# Designing a minibinder for a five-fold beta-flower protein

The target, a five-fold beta-flower protein from Fulvivirga: MIEVKNNSGQVLFKIENNTLTNNQGQELLFLDDGTVKNAGGRTLLTINGKDAISIMDDKPIISCVDGNIINLSGQVIGKVEGATTQEEMTFGAGGYILLA

The starting design, a 93-residue minibinder: MLTVTVTKDADRYIMILRDDGQPLLVVSKNREDAKSLKNVVVLPKKGSRDYKGETELAKAMGDAILDALSPYTEEEKQYSIEEIEKKLEEALQ

A model of the two together, with the target as the first chain:
Amino acid sequence: MIEVKNNSGQVLFKIENNTLTNNQGQELLFLDDGTVKNAGGRTLLTINGKDAISIMDDKPIISCVDGNIINLSGQVIGKVEGATTQEEMTFGAGGYILLA
Amino acid sequence: MLTVTVTKDADRYIMILRDDGQPLLVVSKNREDAKSLKNVVVLPKKGSRDYKGETELAKAMGDAILDALSPYTEEEKQYSIEEIEKKLEEALQ
């Protein structure tokens, strides 16, 4: 079970089976072949290692380093816990910036 | 309801268009890149989420939002489509 948390330790989202859900169980984002898609199938981000990249301008918007969700200023704004791959960590960070 | 949130992070503006919380588009631009954003506009259509229409609105909204929000440094702001359209009309006068 992968959990996406804010800096207060509140679980905002969970990731299971490449699907990010909120605490009400709604499936909001999907990890598909290195991309992040919304529920309508629209691709929003590409995952490139630690970085989530905006598909519209090919610029990073958020990163995840060792489970820390890091904004472009280098500040830790949340955490992804329980992930076993970098891709899952970056997916969680992408979900944080898109939804939180 | 379509909303746009704008967050300044470092020397960039991160802009996210959402429909009732569902993200539809995310763009990251500095002020120089924001001029090129004019080619990526998202326009709402009655009963439609057509990306072509959305692209035109995002272009207009991006320019108006960056101009209107240049005094803000790090606070997130959220605007409705009606507010953005009104700001665009004012800018054209």

At the site, the binder's third strand makes backbone hydrogen bonds to target N38, R42, S54 and D57. Binder P23 and V26 cover a hydrophobic patch formed by target L44, I61, L98 and L99, while binder D9 and A10 meet the target loop from N71 to S73.

Every structure and outcome described here is a model's prediction, not an experimental measurement.

## 1. D9M+I16F+L24K+Y51A

Q: How does D9M+I16F+L24K+Y51A compare with the start?

A: Predicted binding is much weaker, so the start remains the running best. In the starting binder, D9 hydrogen-bonds to target L72 and S73, I16 grazes target I97 and L98, and L24 and Y51 bond to target R42. The variant has no reliable pose. Removing polar partners and placing lysine near an arginine could both contribute.

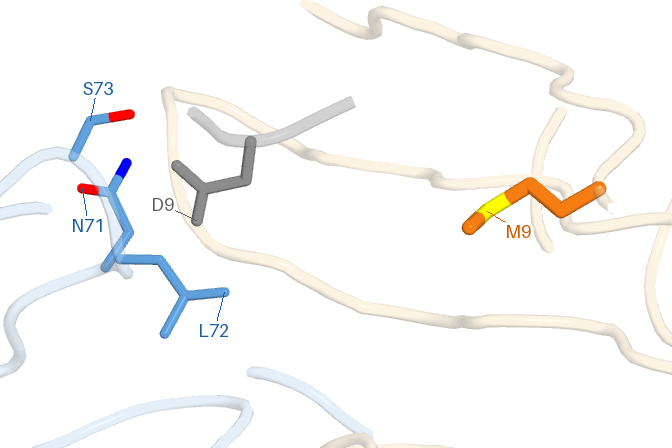
D9M overlaid on the earlier pose near target N71, L72 and S73, with the old side chain gray, the new one orange and target residues blue. The close-ups each come from a single predicted structure, whose polar contacts are dashed; the description keeps to bonds found in a majority of the models.

## 2. P44L

Q: What does P44L do in the binder's first helix?

A: It gives a far better predicted binder and becomes the running best. Neither residue has a lasting target contact, but binder V26 now reaches target L45. Proline lacks the backbone NH used in helical hydrogen bonds, so leucine may help indirectly by steadying the fold.

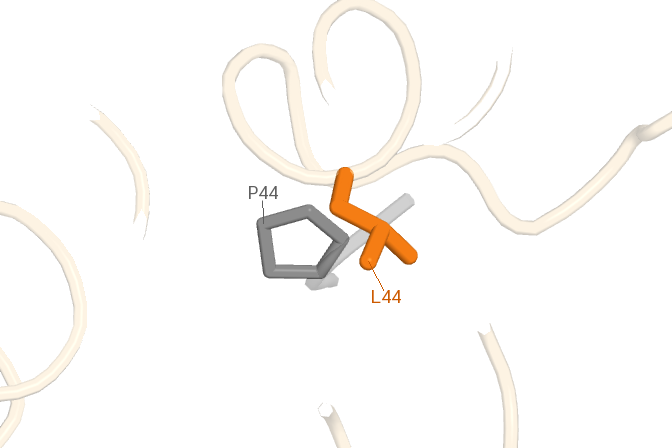
P44L, with the old binder overlaid on the new pose and no target residue close enough to draw.

## 3. L24Q+S28D

Q: How does the third strand respond to L24Q+S28D?

A: Predicted binding is far weaker, and the pair is dropped. Binder L24 had a backbone bond and packing with target R42, and binder S28 a backbone bond to target D57. The variant cannot be placed confidently. Repulsion between the new aspartate and target D57 is one possible cause.

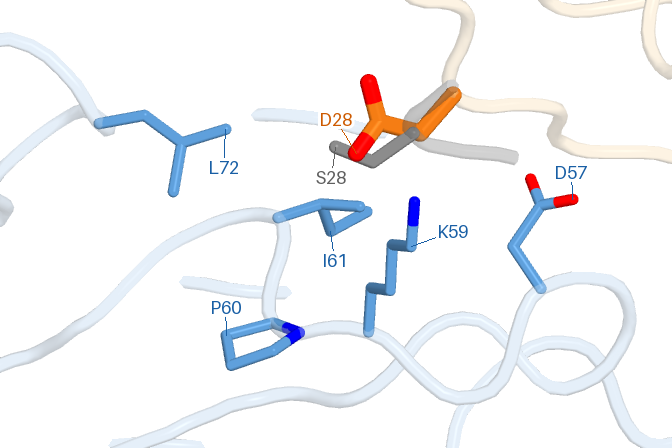
S28D near target D57, K59, P60, I61 and L72.

## 4. S28R+L57Y

Q: What follows from S28R+L57Y?

A: This is a much poorer predicted binder and is set aside. Binder R28 keeps the backbone bond to target D57 and adds one to target P60, but brings positive charge close to target K59. In the second helix, Y57 loses the leucine's contact with target D57. Either effect may outweigh the added bonding.

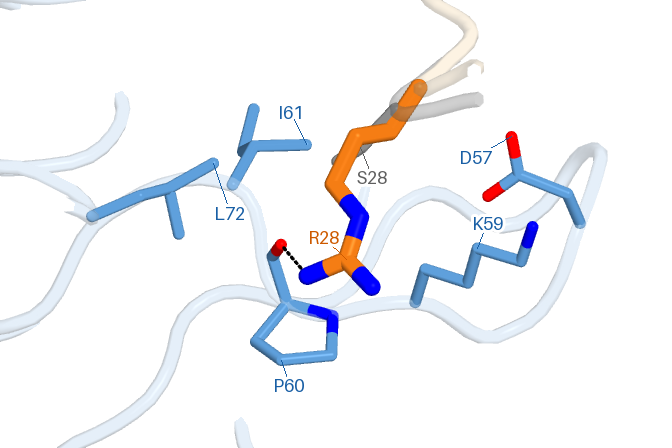
S28R among target D57, K59, P60, I61 and L72.

## 5. A10Y+Q22I+L24D+V26N

Q: How does A10Y+Q22I+L24D+V26N fare?

A: Predicted binding is much weaker, with no dependable pose, and nothing is kept. Binder V26 had rested against target L45, I61 and L98, a hydrophobic surface that probably suits asparagine poorly. The other replaced residues contacted target S73, N38 and R42, so the cause may be shared.

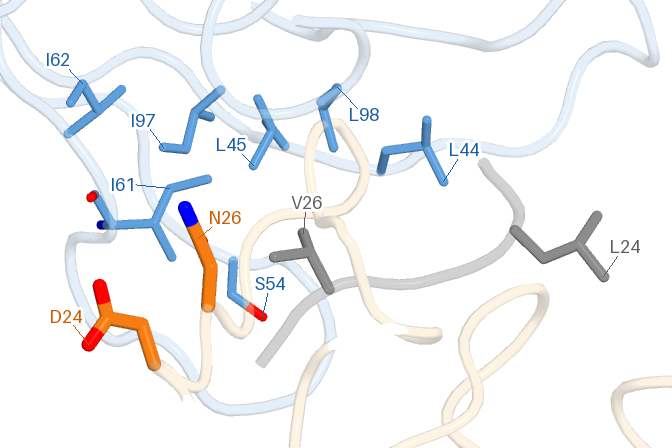
V26N and L24D overlaid on the earlier pose, with target residues including L44, L45, S54, I61 and L98.

## 6. A10R+I16F

Q: What do the larger side chains of A10R+I16F bring?

A: They make a far poorer predicted binder and are discarded. Binder A10 had bonded through its backbone to target S73, and binder I16 lay against target L98. Crowding at either spot is plausible, though the new pose is too uncertain to confirm it.

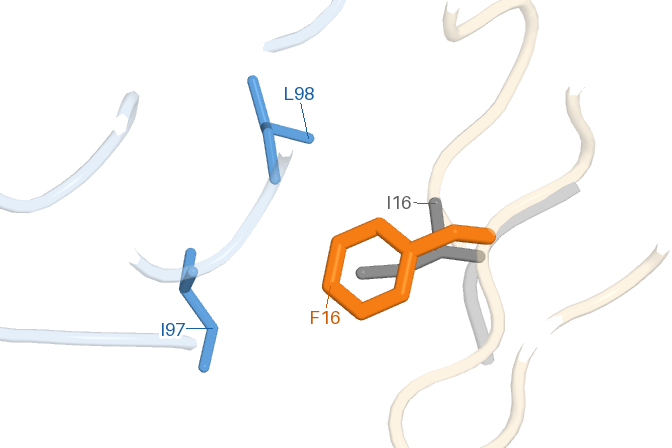
I16F beside target I97 and L98.

## 7. V42S+M61Q

Q: What happens with the polar helix replacements V42S+M61Q?

A: Predicted binding is much stronger, and both join P44L in the running best. Binder position 42 stays clear of the target, while Q61 touches target M56 as methionine did. Binder A64 also reaches target M56, and binder S28 gains hydrogen bonds to target S54 and D57, although binder Q22 and L25 lose contacts. The interface may be settling more favorably, but neither replacement can be credited alone.

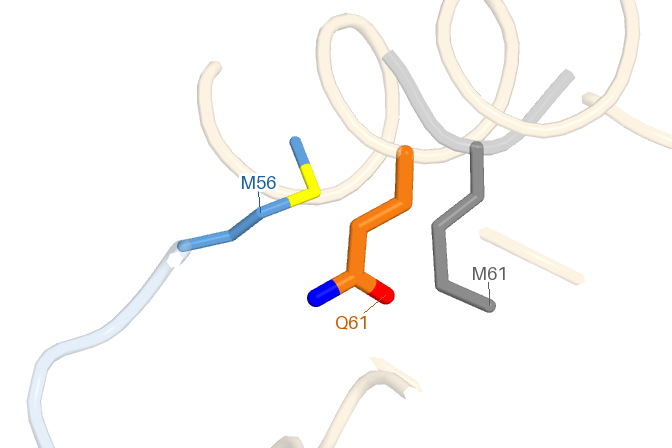
M61Q beside target M56.

## 8. K38R

Q: Does K38R, which keeps the charge, change anything?

A: Predicted binding is weaker, so lysine stays. This first-helix position has no steady target contact either way. Binder Q22 gains hydrogen bonds, but binder R12 loses a salt bridge to target D57, and binder V26 parts from target L45. The contacts do not explain how the replacement causes these shifts.

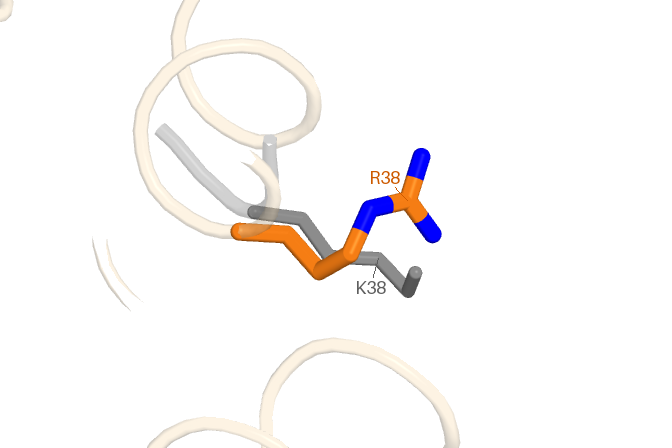
K38R, with no target residue near enough to show.

## 9. A10L+V26K+S28I+D67N

Q: Where does A10L+V26K+S28I+D67N lead?

A: The variant is a much poorer predicted binder, lacks a reliable pose and is dropped. V26K puts a charge where valine met target L44, L45 and L98. S28I removes a hydroxyl that bonded to target D57, and D67N removes the charge paired with target R42. Any of these could be costly, as could the added bulk at binder position 10.

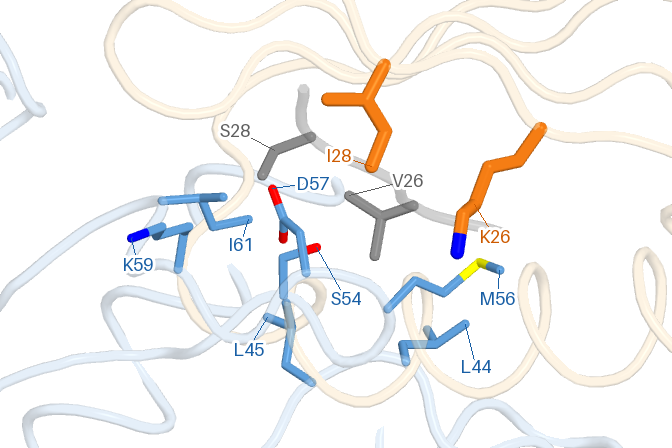
V26K and S28I overlaid on the earlier pose, with target residues including L44, L45, S54 and D57.

## 10. I16L+Q22N+L25A+A64V

Q: What is the effect of I16L+Q22N+L25A+A64V?

A: Predicted binding is far weaker, and the running best stands. Binder positions 16 and 64 still meet target L98 and M56, respectively, while N22 and A25 only graze the target. Elsewhere, binder S28 loses its backbone bond to target S54, and binder L57 leaves target D57. Side-chain shape may matter even when polarity hardly changes.

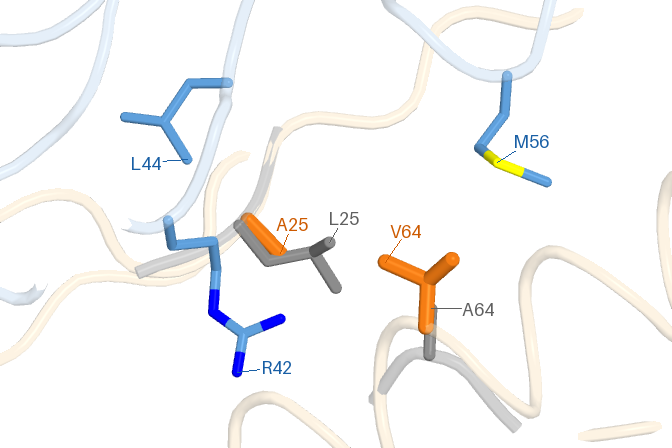
A64V and L25A with target R42, L44 and M56.

## 11. L66Y

Q: How does L66Y in the second helix perform?

A: It is a poorer predicted binder and is not kept. Neither side chain steadily touches the target. As with K38R, binder R12, V26 and S28 lose their links to target D57, L45 and S54, despite new bonds from binder Q22. The effect is presumably indirect.

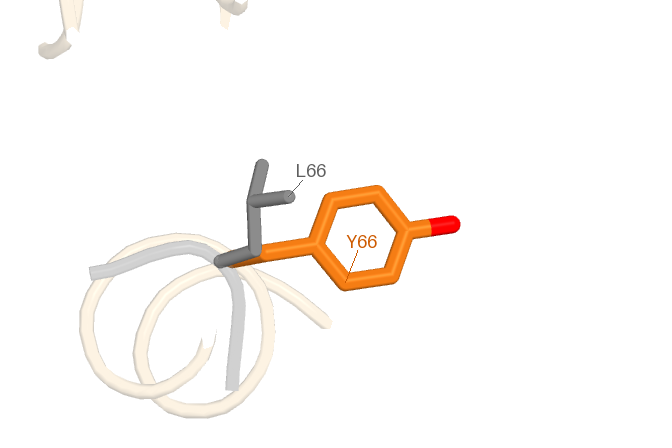
L66Y, with no target residue within drawing distance.

## 12. L24F+K29S+D33E+K77R

Q: What comes of L24F+K29S+D33E+K77R?

A: Predicted binding is stronger, and all four enter the running best. Binder F24 only brushes target N38, R42 and L44, without the leucine's backbone bond to R42. Binder position 29 still just grazes target D57, and positions 33 and 77 have no lasting contact. Binder V26 and V27 even lose some packing, so the contacts leave the gain unexplained.

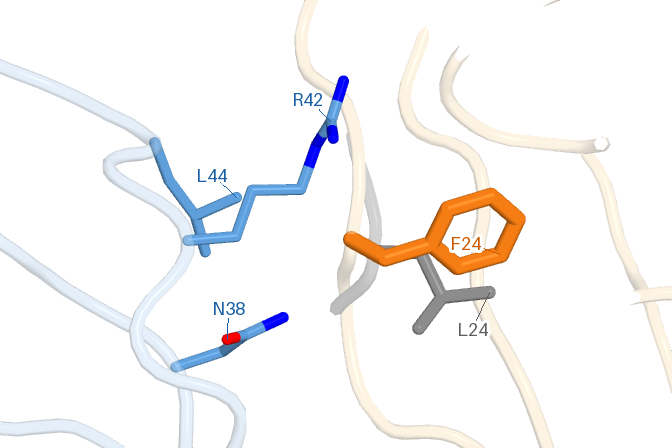
L24F near target N38, R42 and L44.

## 13. Q22Y

Q: What does Q22Y do in the third strand?

A: Predicted binding is about the same, and glutamine stays. Where glutamine skimmed target L28, tyrosine rests against it and hydrogen-bonds to target Q26. The new contacts may only repay the cost of displacing water.

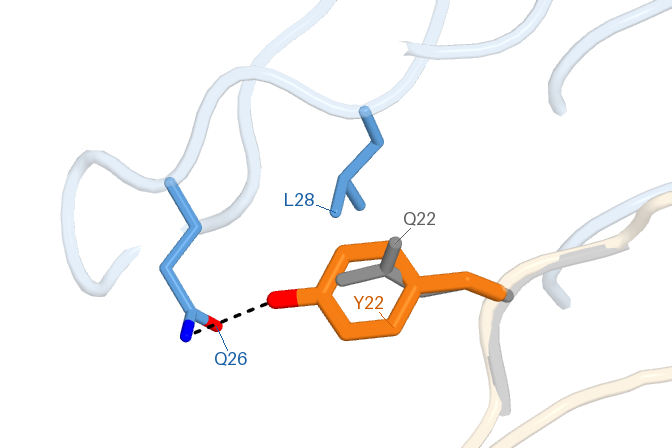
Q22Y beside target Q26 and L28.

## 14. Q22H+F24L+S42V+I81L

Q: How does Q22H+F24L+S42V+I81L, which undoes two earlier replacements, compare?

A: Predicted binding is essentially unchanged, so the running best holds. Binder H22 leans on target L28, binder L24 regains its backbone bond to target R42, and binder positions 42 and 81 stay off the target. Neither F24 nor S42 seems essential to the binder, though opposing effects could cancel.

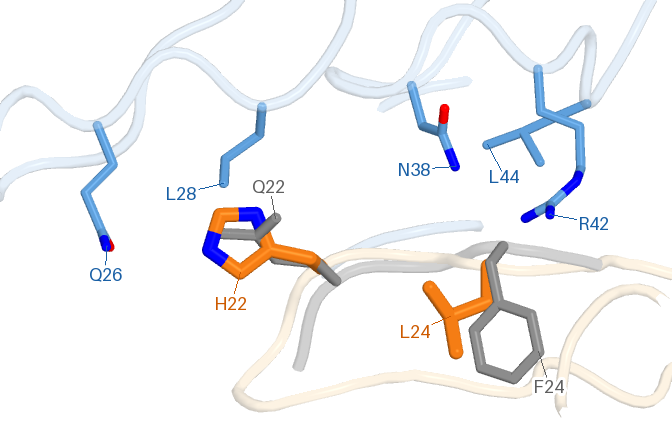
F24L and Q22H with target Q26, L28, N38, R42 and L44.

## 15. D9Y

Q: What happens when the first strand carries D9Y?

A: The result is a poorer predicted binder, and aspartate is retained. Tyrosine still touches target N71 and L72 and reaches I97, but the hydrogen bonds to target L72 and S73 disappear. This lone replacement suggests that the loop favors a short hydrogen-bond acceptor over extra hydrophobic surface.

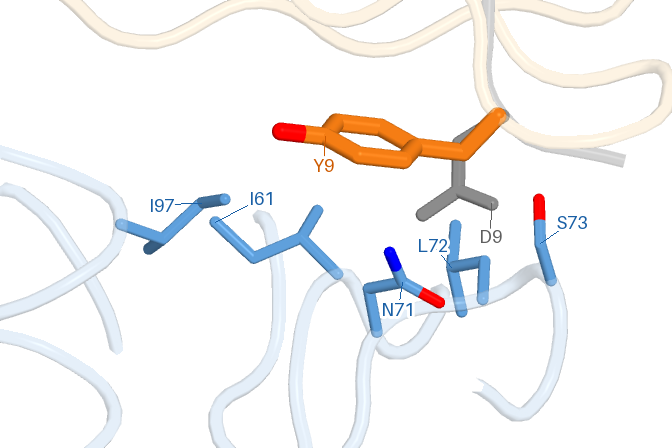
D9Y among target I61, N71, L72, S73 and I97.

## 16. L57R+Q61M

Q: How does L57R+Q61M in the second helix turn out?

A: Predicted binding is much weaker, and neither is adopted. Binder R57 still touches target D57 but trades packing against target M56 for a bond to its backbone. Binder M61 keeps contact with that methionine. Lost leucine packing, the loss of glutamine, or both could be responsible.

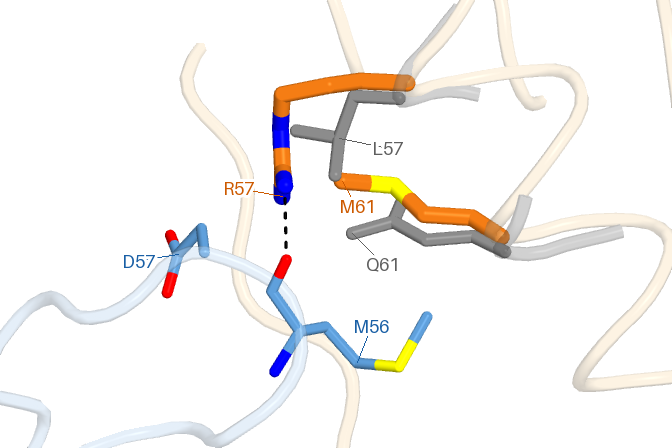
L57R and Q61M beside target M56 and D57.

## 17. R18K+L57K

Q: What do the two lysines of R18K+L57K do?

A: They yield a poorer predicted binder and are not carried forward. Binder K18 preserves the hydrogen bond to the backbone of target L98. Binder K57 forms a salt bridge with target D57 but loses target M56. This again hints that hydrophobic contact matters more here than charge pairing, although R18K may contribute.

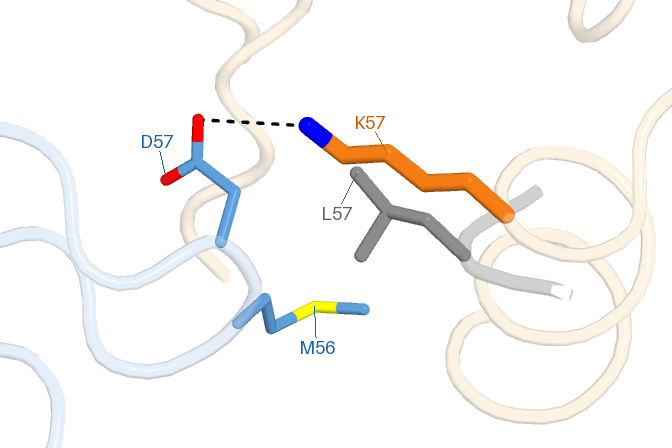
L57K beside target M56 and D57.

## 18. D9A+L25Y

Q: What is the result of D9A+L25Y?

A: Predicted binding is far weaker, and the pair is rejected. Binder Y25 reaches target M56, where leucine only skimmed target L44. Binder A9, however, loses the hydrogen bonds to target L72 and S73, and binder R12 loses its salt bridge to target D57. These polar losses probably outweigh the new packing.

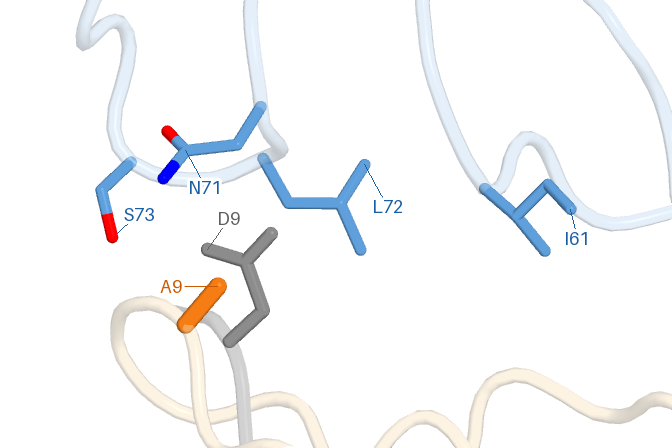
D9A near target I61, N71, L72 and S73.

## The best design and what the target wants

Variant 12 is the best overall and a far better predicted binder than the start. It carries L24F+K29S+D33E+V42S+P44L+M61Q+K77R.

Its sequence: MLTVTVTKDADRYIMILRDDGQPFLVVSSNREEAKSLKNVVSLLKKGSRDYKGETELAKAQGDAILDALSPYTEEERQYSIEEIEKKLEEALQ

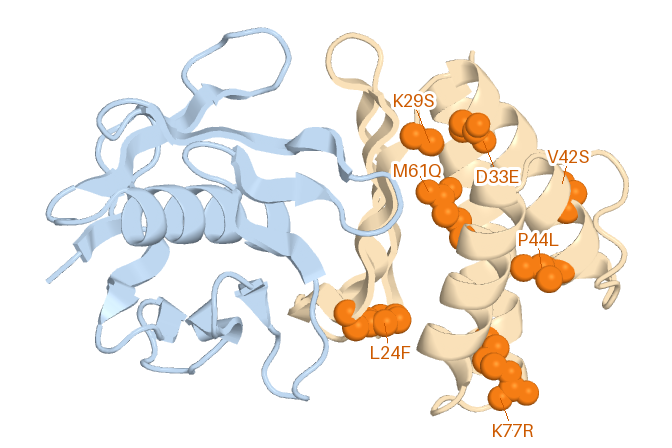
The final complex, with the target pale blue, the binder pale orange and side chains that differ from the start as orange spheres.

The predictions favor a binder with short polar side chains at two anchors: D9 for the target's L72 and S73, and S28 for its D57. Binder R12 and D67 add salt bridges to target D57 and R42, and binder R18 bonds to the backbone of target L98.

They also favor aliphatic cover for the hydrophobic surface. Binder I14, I16, P23 and V26 together meet target L44, L45, I61, L98 and L99, while binder L57, Q61 and A64 gather around target M56. Contact between binder V26 and target L45 vanishes in many of the poorer predicted binders.

In the binder, the predictions argue against bulk at position 10, phenylalanine at 16, polar or charged residues at 24 and 26, and replacing D9, S28 or L57. Among these, only D9 is tested alone. Position 22 tolerates an aromatic ring without clear gain. Finally, the largest predicted gains come from helix replacements that add no target contact of their own, so the residues supporting the interface deserve attention too.